User: A glutamate on a surface loop, set between a leucine and a threonine, marks this site on a gamma-glutamyl-gamma-aminobutyrate hydrolase family protein from Microbacteriaceae.

The target is: MSAQVPFLLVVDGTNERADQTFTNVLDTLTQQVVAVARTVGWLPNRLYIGDVSEEAVREAYSRADAVVIMGGEDVTPELYGRGVDYPESGNHLRVADERTTELVRESVANGKPVFGICRGLQLMNVALGGTLIQHLETADAHRKTGREEHEFVKHPVSLIEGSKLREILEQPEIDTESSHHQAVDALGQNLRIAAVAPDGTVEAIEHETAPVLAVQWHPESLGSDPGQLETLLRGLLEYLRAYNQSAIPAAEAPTAL

The starting nanobody is: QVQLVESGGGLVQTGDSLRLSCAASGRTFDTYNMGWFRQAPGKERELVAAINFLTDYGYYADFAKGRFTISRDNAKNMLYLRMSSLKPEDTAVYYCAASRRYYIYSGAGYYDYWGQGTQVTVSS

The two are predicted to dock like this:
Amino acid sequence: MSAQVPFLLVVDGTNERADQTFTNVLDTLTQQVVAVARTVGWLPNRLYIGDVSEEAVREAYSRADAVVIMGGEDVTPELYGRGVDYPESGNHLRVADERTTELVRESVANGKPVFGICRGLQLMNVALGGTLIQHLETADAHRKTGREEHEFVKHPVSLIEGSKLREILEQPEIDTESSHHQAVDALGQNLRIAAVAPDGTVEAIEHETAPVLAVQWHPESLGSDPGQLETLLRGLLEYLRAYNQSAIPAAEAPTAL
Amino acid sequence: QVQLVESGGGLVQTGDSLRLSCAASGRTFDTYNMGWFRQAPGKERELVAAINFLTDYGYYADFAKGRFTISRDNAKNMLYLRMSSLKPEDTAVYYCAASRRYYIYSGAGYYDYWGQGTQVTVSS
Repeated sequence: MSAQVPFLLVVDGTNERADQTFTNVLDTLTQQVVAVARTVGWLPNRLYIGDVSEEAVREAYSRADAVVIMGGEDVTPELYGRGVDYPESGNHLRVADERTTELVRESVANGKPVFGICRGLQLMNVALGGTLIQHLETADAHRKTGREEHEFVKHPVSLIEGSKLREILEQPEIDTESSHHQAVDALGQNLRIAAVAPDGTVEAIEHETAPVLAVQWHPESLGSDPGQLETLLRGLLEYLRAYNQSAIPAAEAPTAL
Repeated sequence: QVQLVESGGGLVQTGDSLRLSCAASGRTFDTYNMGWFRQAPGKERELVAAINFLTDYGYYADFAKGRFTISRDNAKNMLYLRMSSLKPEDTAVYYCAASRRYYIYSGAGYYDYWGQGTQVTVSS
């Protein structure tokens, strides 16, 4: 086996957003993931999953050793059985959401590591049959609006004892930077809660058996502790290494029927 | 079936402290968020405080912050509300409630089980 650097697919919904300020914020967040991933030992590759052909999606995913799912727009409500008439409703990227949830289900089935951030957590939950709170009563505790809408709110989260996330971060509680108004309502199949905010908002989820986890906050924000994102991306690399060290490597495992 | 029984209410003076207790049946604290609501005459039930079943975080209504403390004892299946610096405005029937939701909703309609209430009266 050559000393190949493992490929990390960094999934974003689209590069074709009308709001330039929103575009710049999301691009800055993705650039942080890319930069820190390289430092950790990943070879990152960005994919705008809603903008490319299905063939290009399949090719990028098949070559990836792991996936990061970035934040962005509100999740398409039809995917969790709800309507679009909710407070502060955002834009929806249906094609990107459908494709991303499909990648999540495939990754769970085949043991490909996945790390979801913000919207990525929500898509992961929905992919496995969960639902979302469409607008939190306590949204002001989790994001800013108006002129400050692209700034982050700080709040603590409790990391659940015994969770993989707590094992990775090695702290019972951390301070986070947050920018979201939606959150997990009903939990998807075979998921467990790994972190909660003071108001009971689910702040992290992880799969019971697959190397799949997500956080609701933004460890990739410029205001976050730089070590936080690095530690999470090293944790994802550990998932990959542990899977490759099993008796049957992922590339040799039977295809799920 | 969840059963909730409150106790510890009574008549107190402005500035006093009081601790309410709620006895819960079975393994209620393993599955349910627990909360305290209050209802003054002619008003709707309002959330006072709640505690998430996965952590010991207390979530408080604005009027309760700094004066009230929610806590629980899982071994005894007891939920508590310690109220200090009581005011006449705190006069109400206080209810213990349980919810299957992870998120702490302020609306009483999101709570599945209720106690019968305990009266707290704060005199001038």

How do they meet?

Advisor: Every structure here is computed, and every verdict on binding comes from a prediction about the interface rather than a measurement. The binder uses its CDR2 and CDR3 loops, mainly against the target stretches from Ile133 to Thr138 and Ile193 to Val202.

User: With that as the working design, what is the net effect of Y102W+S106R on predicted binding?

Advisor: A large loss. In CDR3, Tyr102 rests against target Ile193 and Val202, and Ser106 hydrogen-bonds to target Glu137. The variant has no reliable placement. Either larger side chain might crowd the interface, but this round cannot separate them.

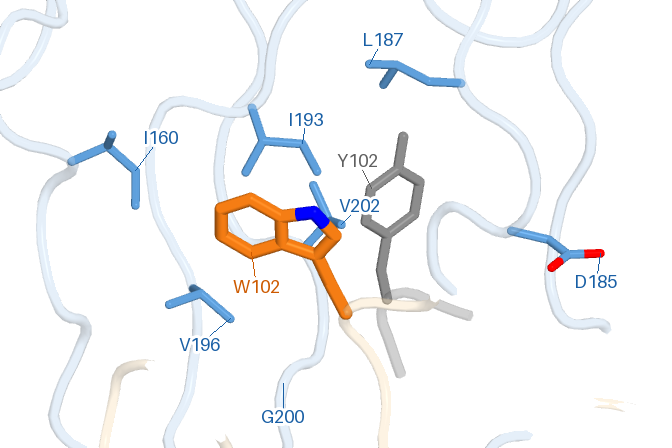
Y102W near target Ile193 and Val202, with the old side chain gray, the new one orange and target residues blue. Only one of the repeated predictions is pictured each time, with dashes for its possible hydrogen bonds; only those that persist from model to model count as bonds in the text.

User: Does R101H+S106K do anything to binding?

Advisor: Yes, it is predicted to weaken it greatly. Arg101 in CDR3 forms a salt bridge with target Asp185, which the shorter, mostly neutral histidine hardly reaches. Binder Lys106 keeps the backbone hydrogen bond to target Glu137 and lies against it, but loses serine's side-chain bond. Either loss could matter.

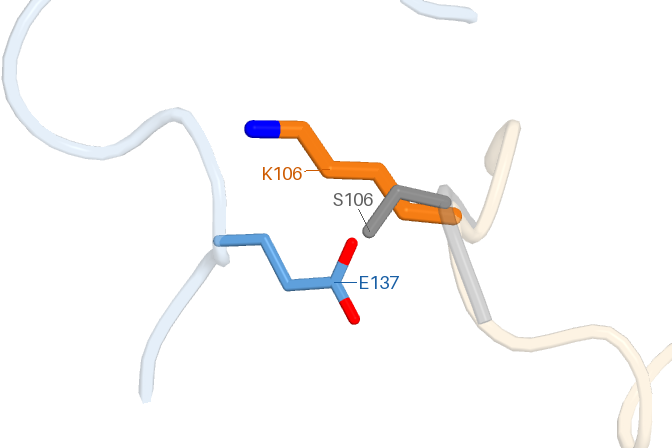
S106K beside target Glu137.

User: Tell me whether G107Y leaves binding better or worse.

Advisor: Worse, by prediction. Glycine and tyrosine at this CDR3 position both only graze target Glu137, so the contacts don't explain it. The loop may need glycine's flexibility.

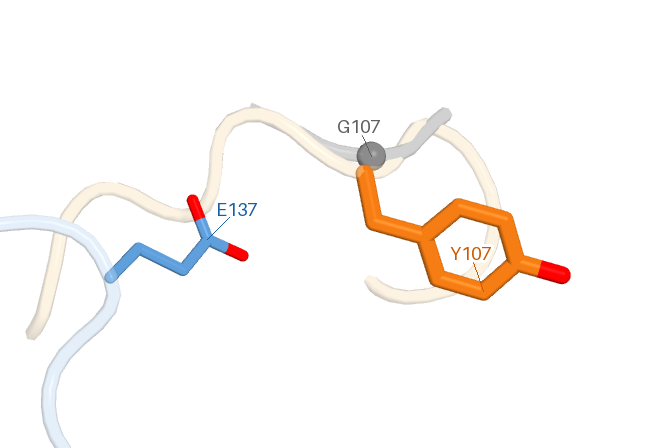
G107Y near target Glu137.

User: What is the net effect of N52D?

Advisor: A large predicted loss. Asn52 in CDR2 just brushes target Val196 and Gly200, and with aspartate the binder cannot be placed confidently. A negative charge may be unwelcome so near target Asp199.

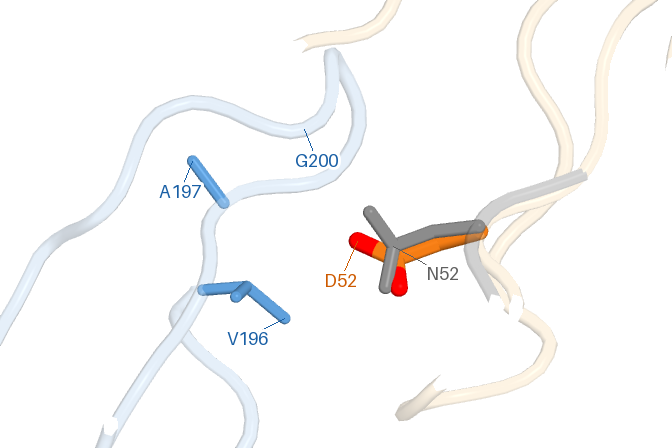
N52D, laid onto the earlier design's pose, near target Val196, Ala197 and Gly200.

User: Does Y102S do anything at all?

Advisor: Not really, predicted binding is about equal. Serine gives up the ring's contacts with target Ile193 and Val202 but hydrogen-bonds to the backbone of target Gly200, which may compensate. Binder Tyr103 also stops packing against target Glu137. The working design keeps Tyr102.

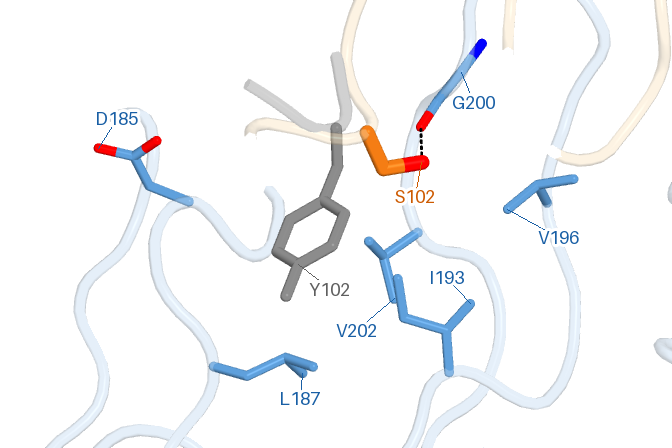
Y102S among target Ile193, Gly200 and Val202.

User: Is binding better or worse with Y57F+Y103S?

Advisor: Far worse in the prediction. Tyr57 in CDR2 hydrogen-bonds to target Glu173 and leans on Pro198. Tyr103 in CDR3 nestles among target Ile133, Leu136, Glu137, Asp199 and Thr201, hydrogen-bonding to Thr138 and the backbones of Glu137 and Thr138. The variant yields no trustworthy complex. Losing that embedded ring is a plausible cause, though Y57F also removes a hydroxyl.

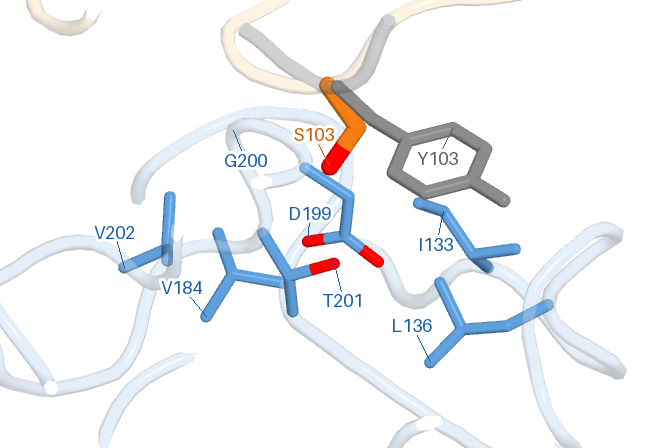
Y103S among target Ile133, Leu136, Asp199 and Thr201.

User: What is the net result of Y59A+Y105R?

Advisor: A large loss in computed binding. Tyr59 in CDR2 lies against target Thr138 and Asp199, and Tyr105 in CDR3 covers target Ile133. With both rings gone the binder's position is uncertain, and neither change can be blamed alone.

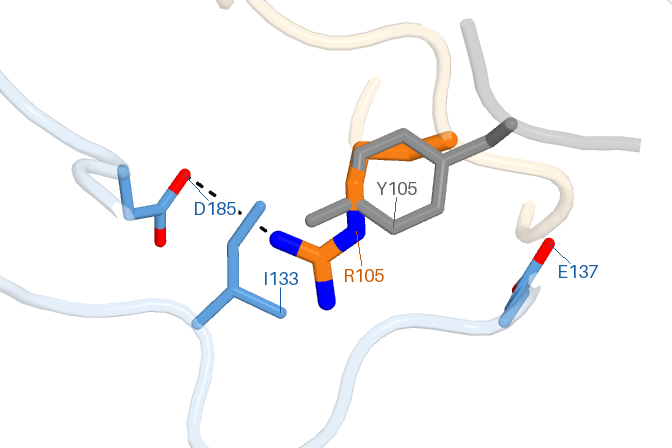
Y105R near target Ile133, Glu137 and Asp185.

User: Does Y105H by itself affect binding?

Advisor: Yes, it sharply weakens predicted binding. No dependable arrangement emerges, suggesting that the smaller, more polar histidine is a poor substitute for tyrosine against hydrophobic target Ile133.

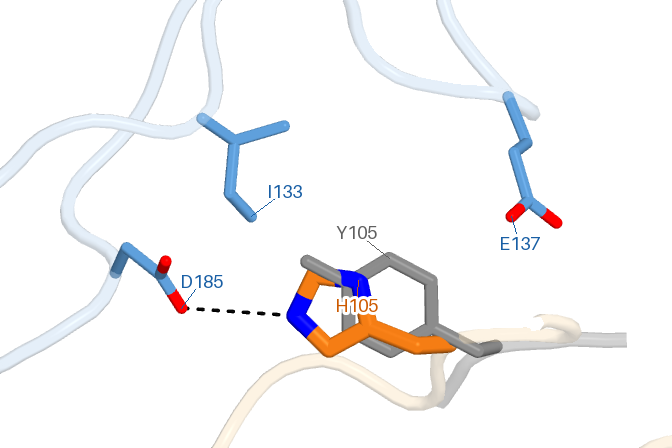
Y105H near target Ile133, Glu137 and Asp185.

User: Does Y57F+Y102R come out better or worse?

Advisor: Far worse, as modelled. The changes remove the hydroxyl that bonds to target Glu173 and put a charge where tyrosine meets target Ile193 and Val202. Either could hurt, and there is no credible pose to inspect.

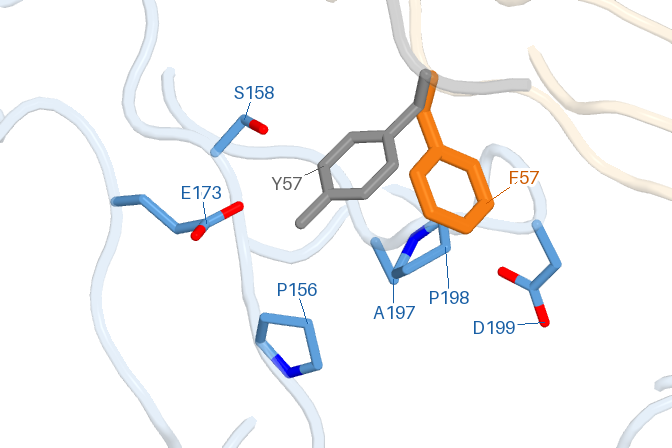
Y57F, laid onto the earlier design's pose, near target Glu173 and Pro198.

User: What does Y59K do on balance?

Advisor: It brings a predicted loss. Lysine trades tyrosine's packing against target Thr138 and Asp199 for a salt bridge with target Glu137. Binder Thr55 gains contact with target Pro198, and binder Tyr57 with target Asp199. However, binder Leu54 leaves target Ile193, Tyr57 loses its bond to target Glu173, and Tyr103 loses its packing against target Glu137. The salt bridge apparently doesn't repay that rearrangement.

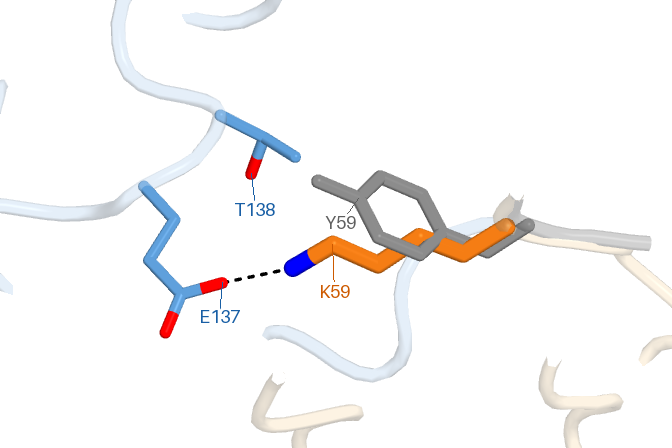
Y59K near target Glu137 and Thr138, with the old binder laid onto the new pose.

User: Does Y105F+A108P make any difference?

Advisor: Yes, it strengthens predicted binding, and both changes enter the working design. Phe105 covers target Ile133 as tyrosine does, so the hydroxyl seems dispensable. Position 108 in CDR3 has no lasting target contact before or after, though proline may stiffen the loop. The credit cannot be assigned to either alone.

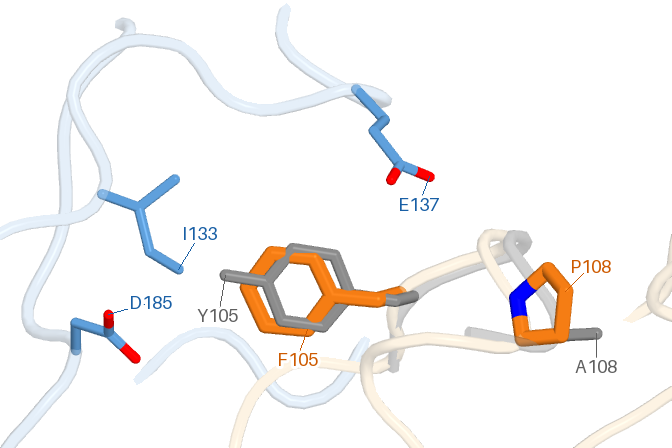
Y105F+A108P with target Ile133, Glu137 and Asp185.

User: Is Y102F+G107Y better or worse than this new working design?

Advisor: Worse, by prediction. Phe102 keeps the contacts Tyr102 now makes with target Leu187, Ile193 and Val202, and position 107 still only skims target Glu137. Binder Leu54 loses contact with target Val196. G107Y is the likelier culprit, given its earlier result alone.

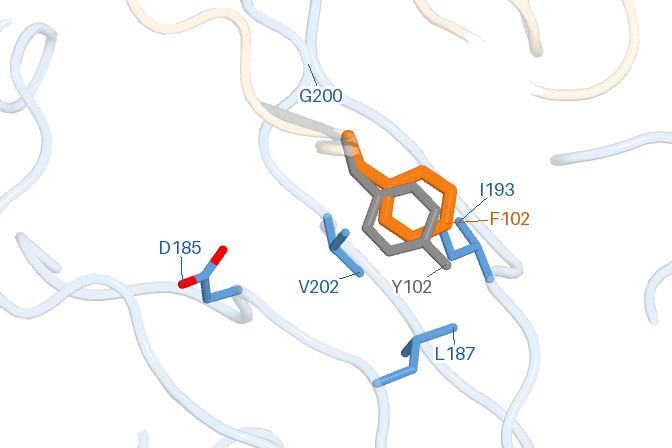
Y102F among target Leu187, Ile193 and Val202.

User: What is the net effect of I104V?

Advisor: A large predicted loss. Like isoleucine, valine at this CDR3 position touches target Asp199 and makes a backbone-to-backbone hydrogen bond with it. Binder Tyr59 loses contact with target Asp199, and binder Tyr103 shifts its packing from target Glu137 to Gly200. These modest differences don't readily explain the drop.

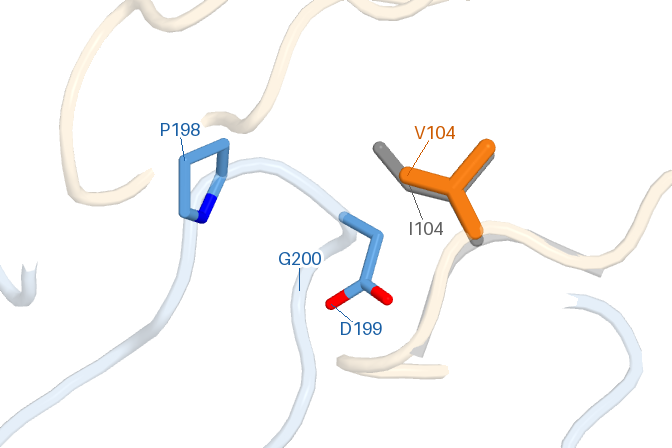
I104V beside target Pro198, Asp199 and Gly200.

User: Does F53L do anything to binding?

Advisor: Yes, it is predicted to strengthen it, and the change is kept. Neither residue at this CDR2 position touches the target consistently, so the effect may be indirect. Binder Tyr59 and Tyr103 show the same contact shifts as with I104V, so those shifts cannot account for the opposite outcomes.

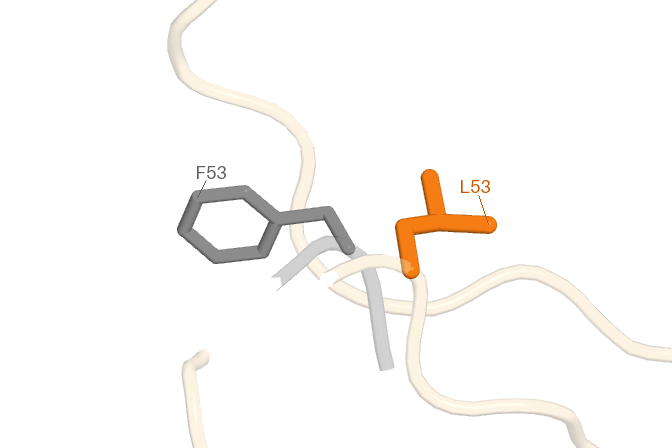
F53L, with no target residue close enough to be drawn.

User: Tell me whether Y103K leaves binding better or worse.

Advisor: Far worse, as computed. Tyr103 bridges the target loops around Thr138 and Asp199, and with lysine the binder finds no convincing position. A flexible, charged chain probably cannot reproduce tyrosine's packing and hydrogen bonds.

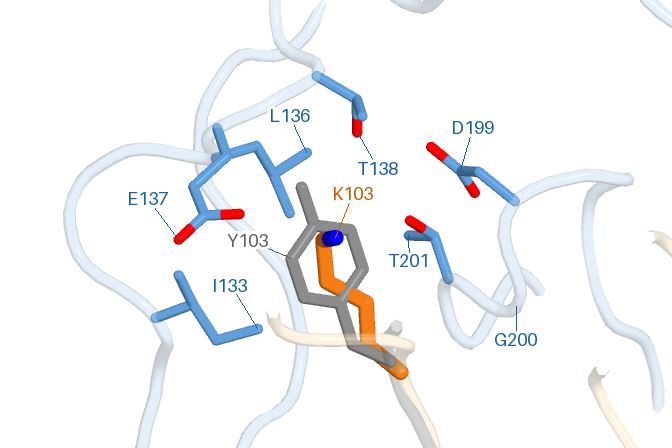
Y103K among target Ile133, Leu136, Glu137, Thr138 and Asp199.

User: What is the net effect of I104M?

Advisor: A gain in predicted binding, so it joins the working design. Methionine keeps the backbone hydrogen bond with target Asp199 but loses isoleucine's packing there, so contacts don't explain the gain. Its longer, unbranched side chain may suit the loop better, which would also fit the poor result with the shorter valine.

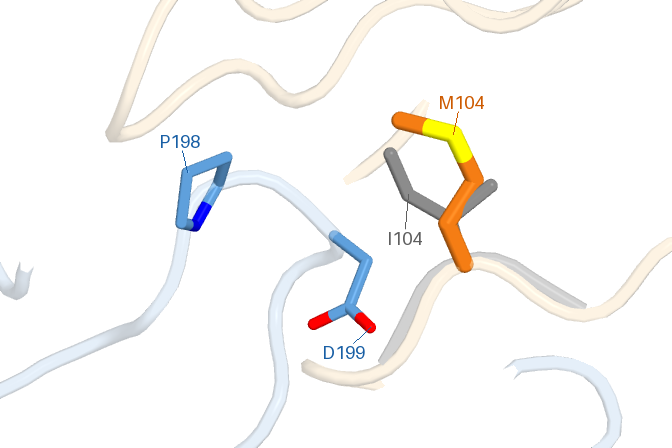
I104M beside target Pro198 and Asp199.

User: Which design is best overall?

Advisor: The one carrying F53L+I104M+Y105F+A108P. It is predicted to bind far better than the start, with a confidently modelled interface.

Its sequence is: QVQLVESGGGLVQTGDSLRLSCAASGRTFDTYNMGWFRQAPGKERELVAAINLLTDYGYYADFAKGRFTISRDNAKNMLYLRMSSLKPEDTAVYYCAASRRYYMFSGPGYYDYWGQGTQVTVSS

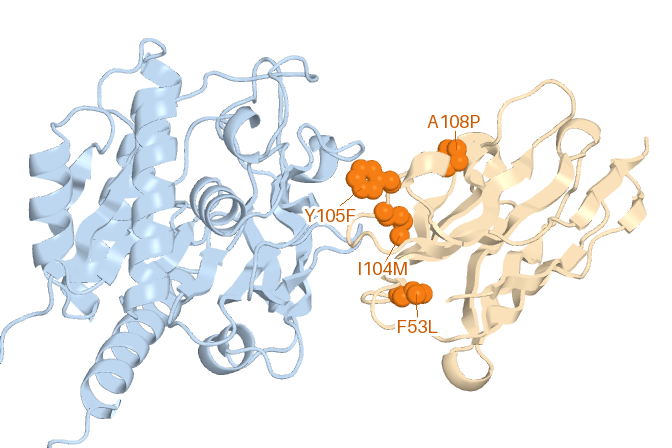
The final complex, with the target pale blue, the binder pale orange and side chains that differ from the start as orange spheres.

User: What does this target want from a binder?

Advisor: The predictions favor a CDR3 anchored by Tyr103, packed and hydrogen-bonded between the target loops. Beside it, they favor methionine at 104, its backbone bonded to target Asp199, and a hydrophobic ring such as Phe105 over target Ile133. Binder Arg101 and Ser106 pair with target Asp185 and Glu137 and seem worth keeping, though neither is changed alone. Position 102 accepts tyrosine against the target's hydrophobic patch, or serine with a hydrogen bond instead.

In CDR2, Leu54, Thr55 and Tyr57 cover target Val196 and Pro198, and the predictions favor Asn52, Leu53 and Tyr59 around them. They also favor Gly107 in CDR3, with Pro108 supported only together with Phe105.

They disfavor aspartate at 52, lysine at 59 or 103, valine at 104, histidine at 105 and tyrosine at 107. Although the site is acidic, every variant introducing lysine or arginine fares worse, some alongside other changes, so the predictions favor preserving shape and hydrogen bonds over adding positive charge.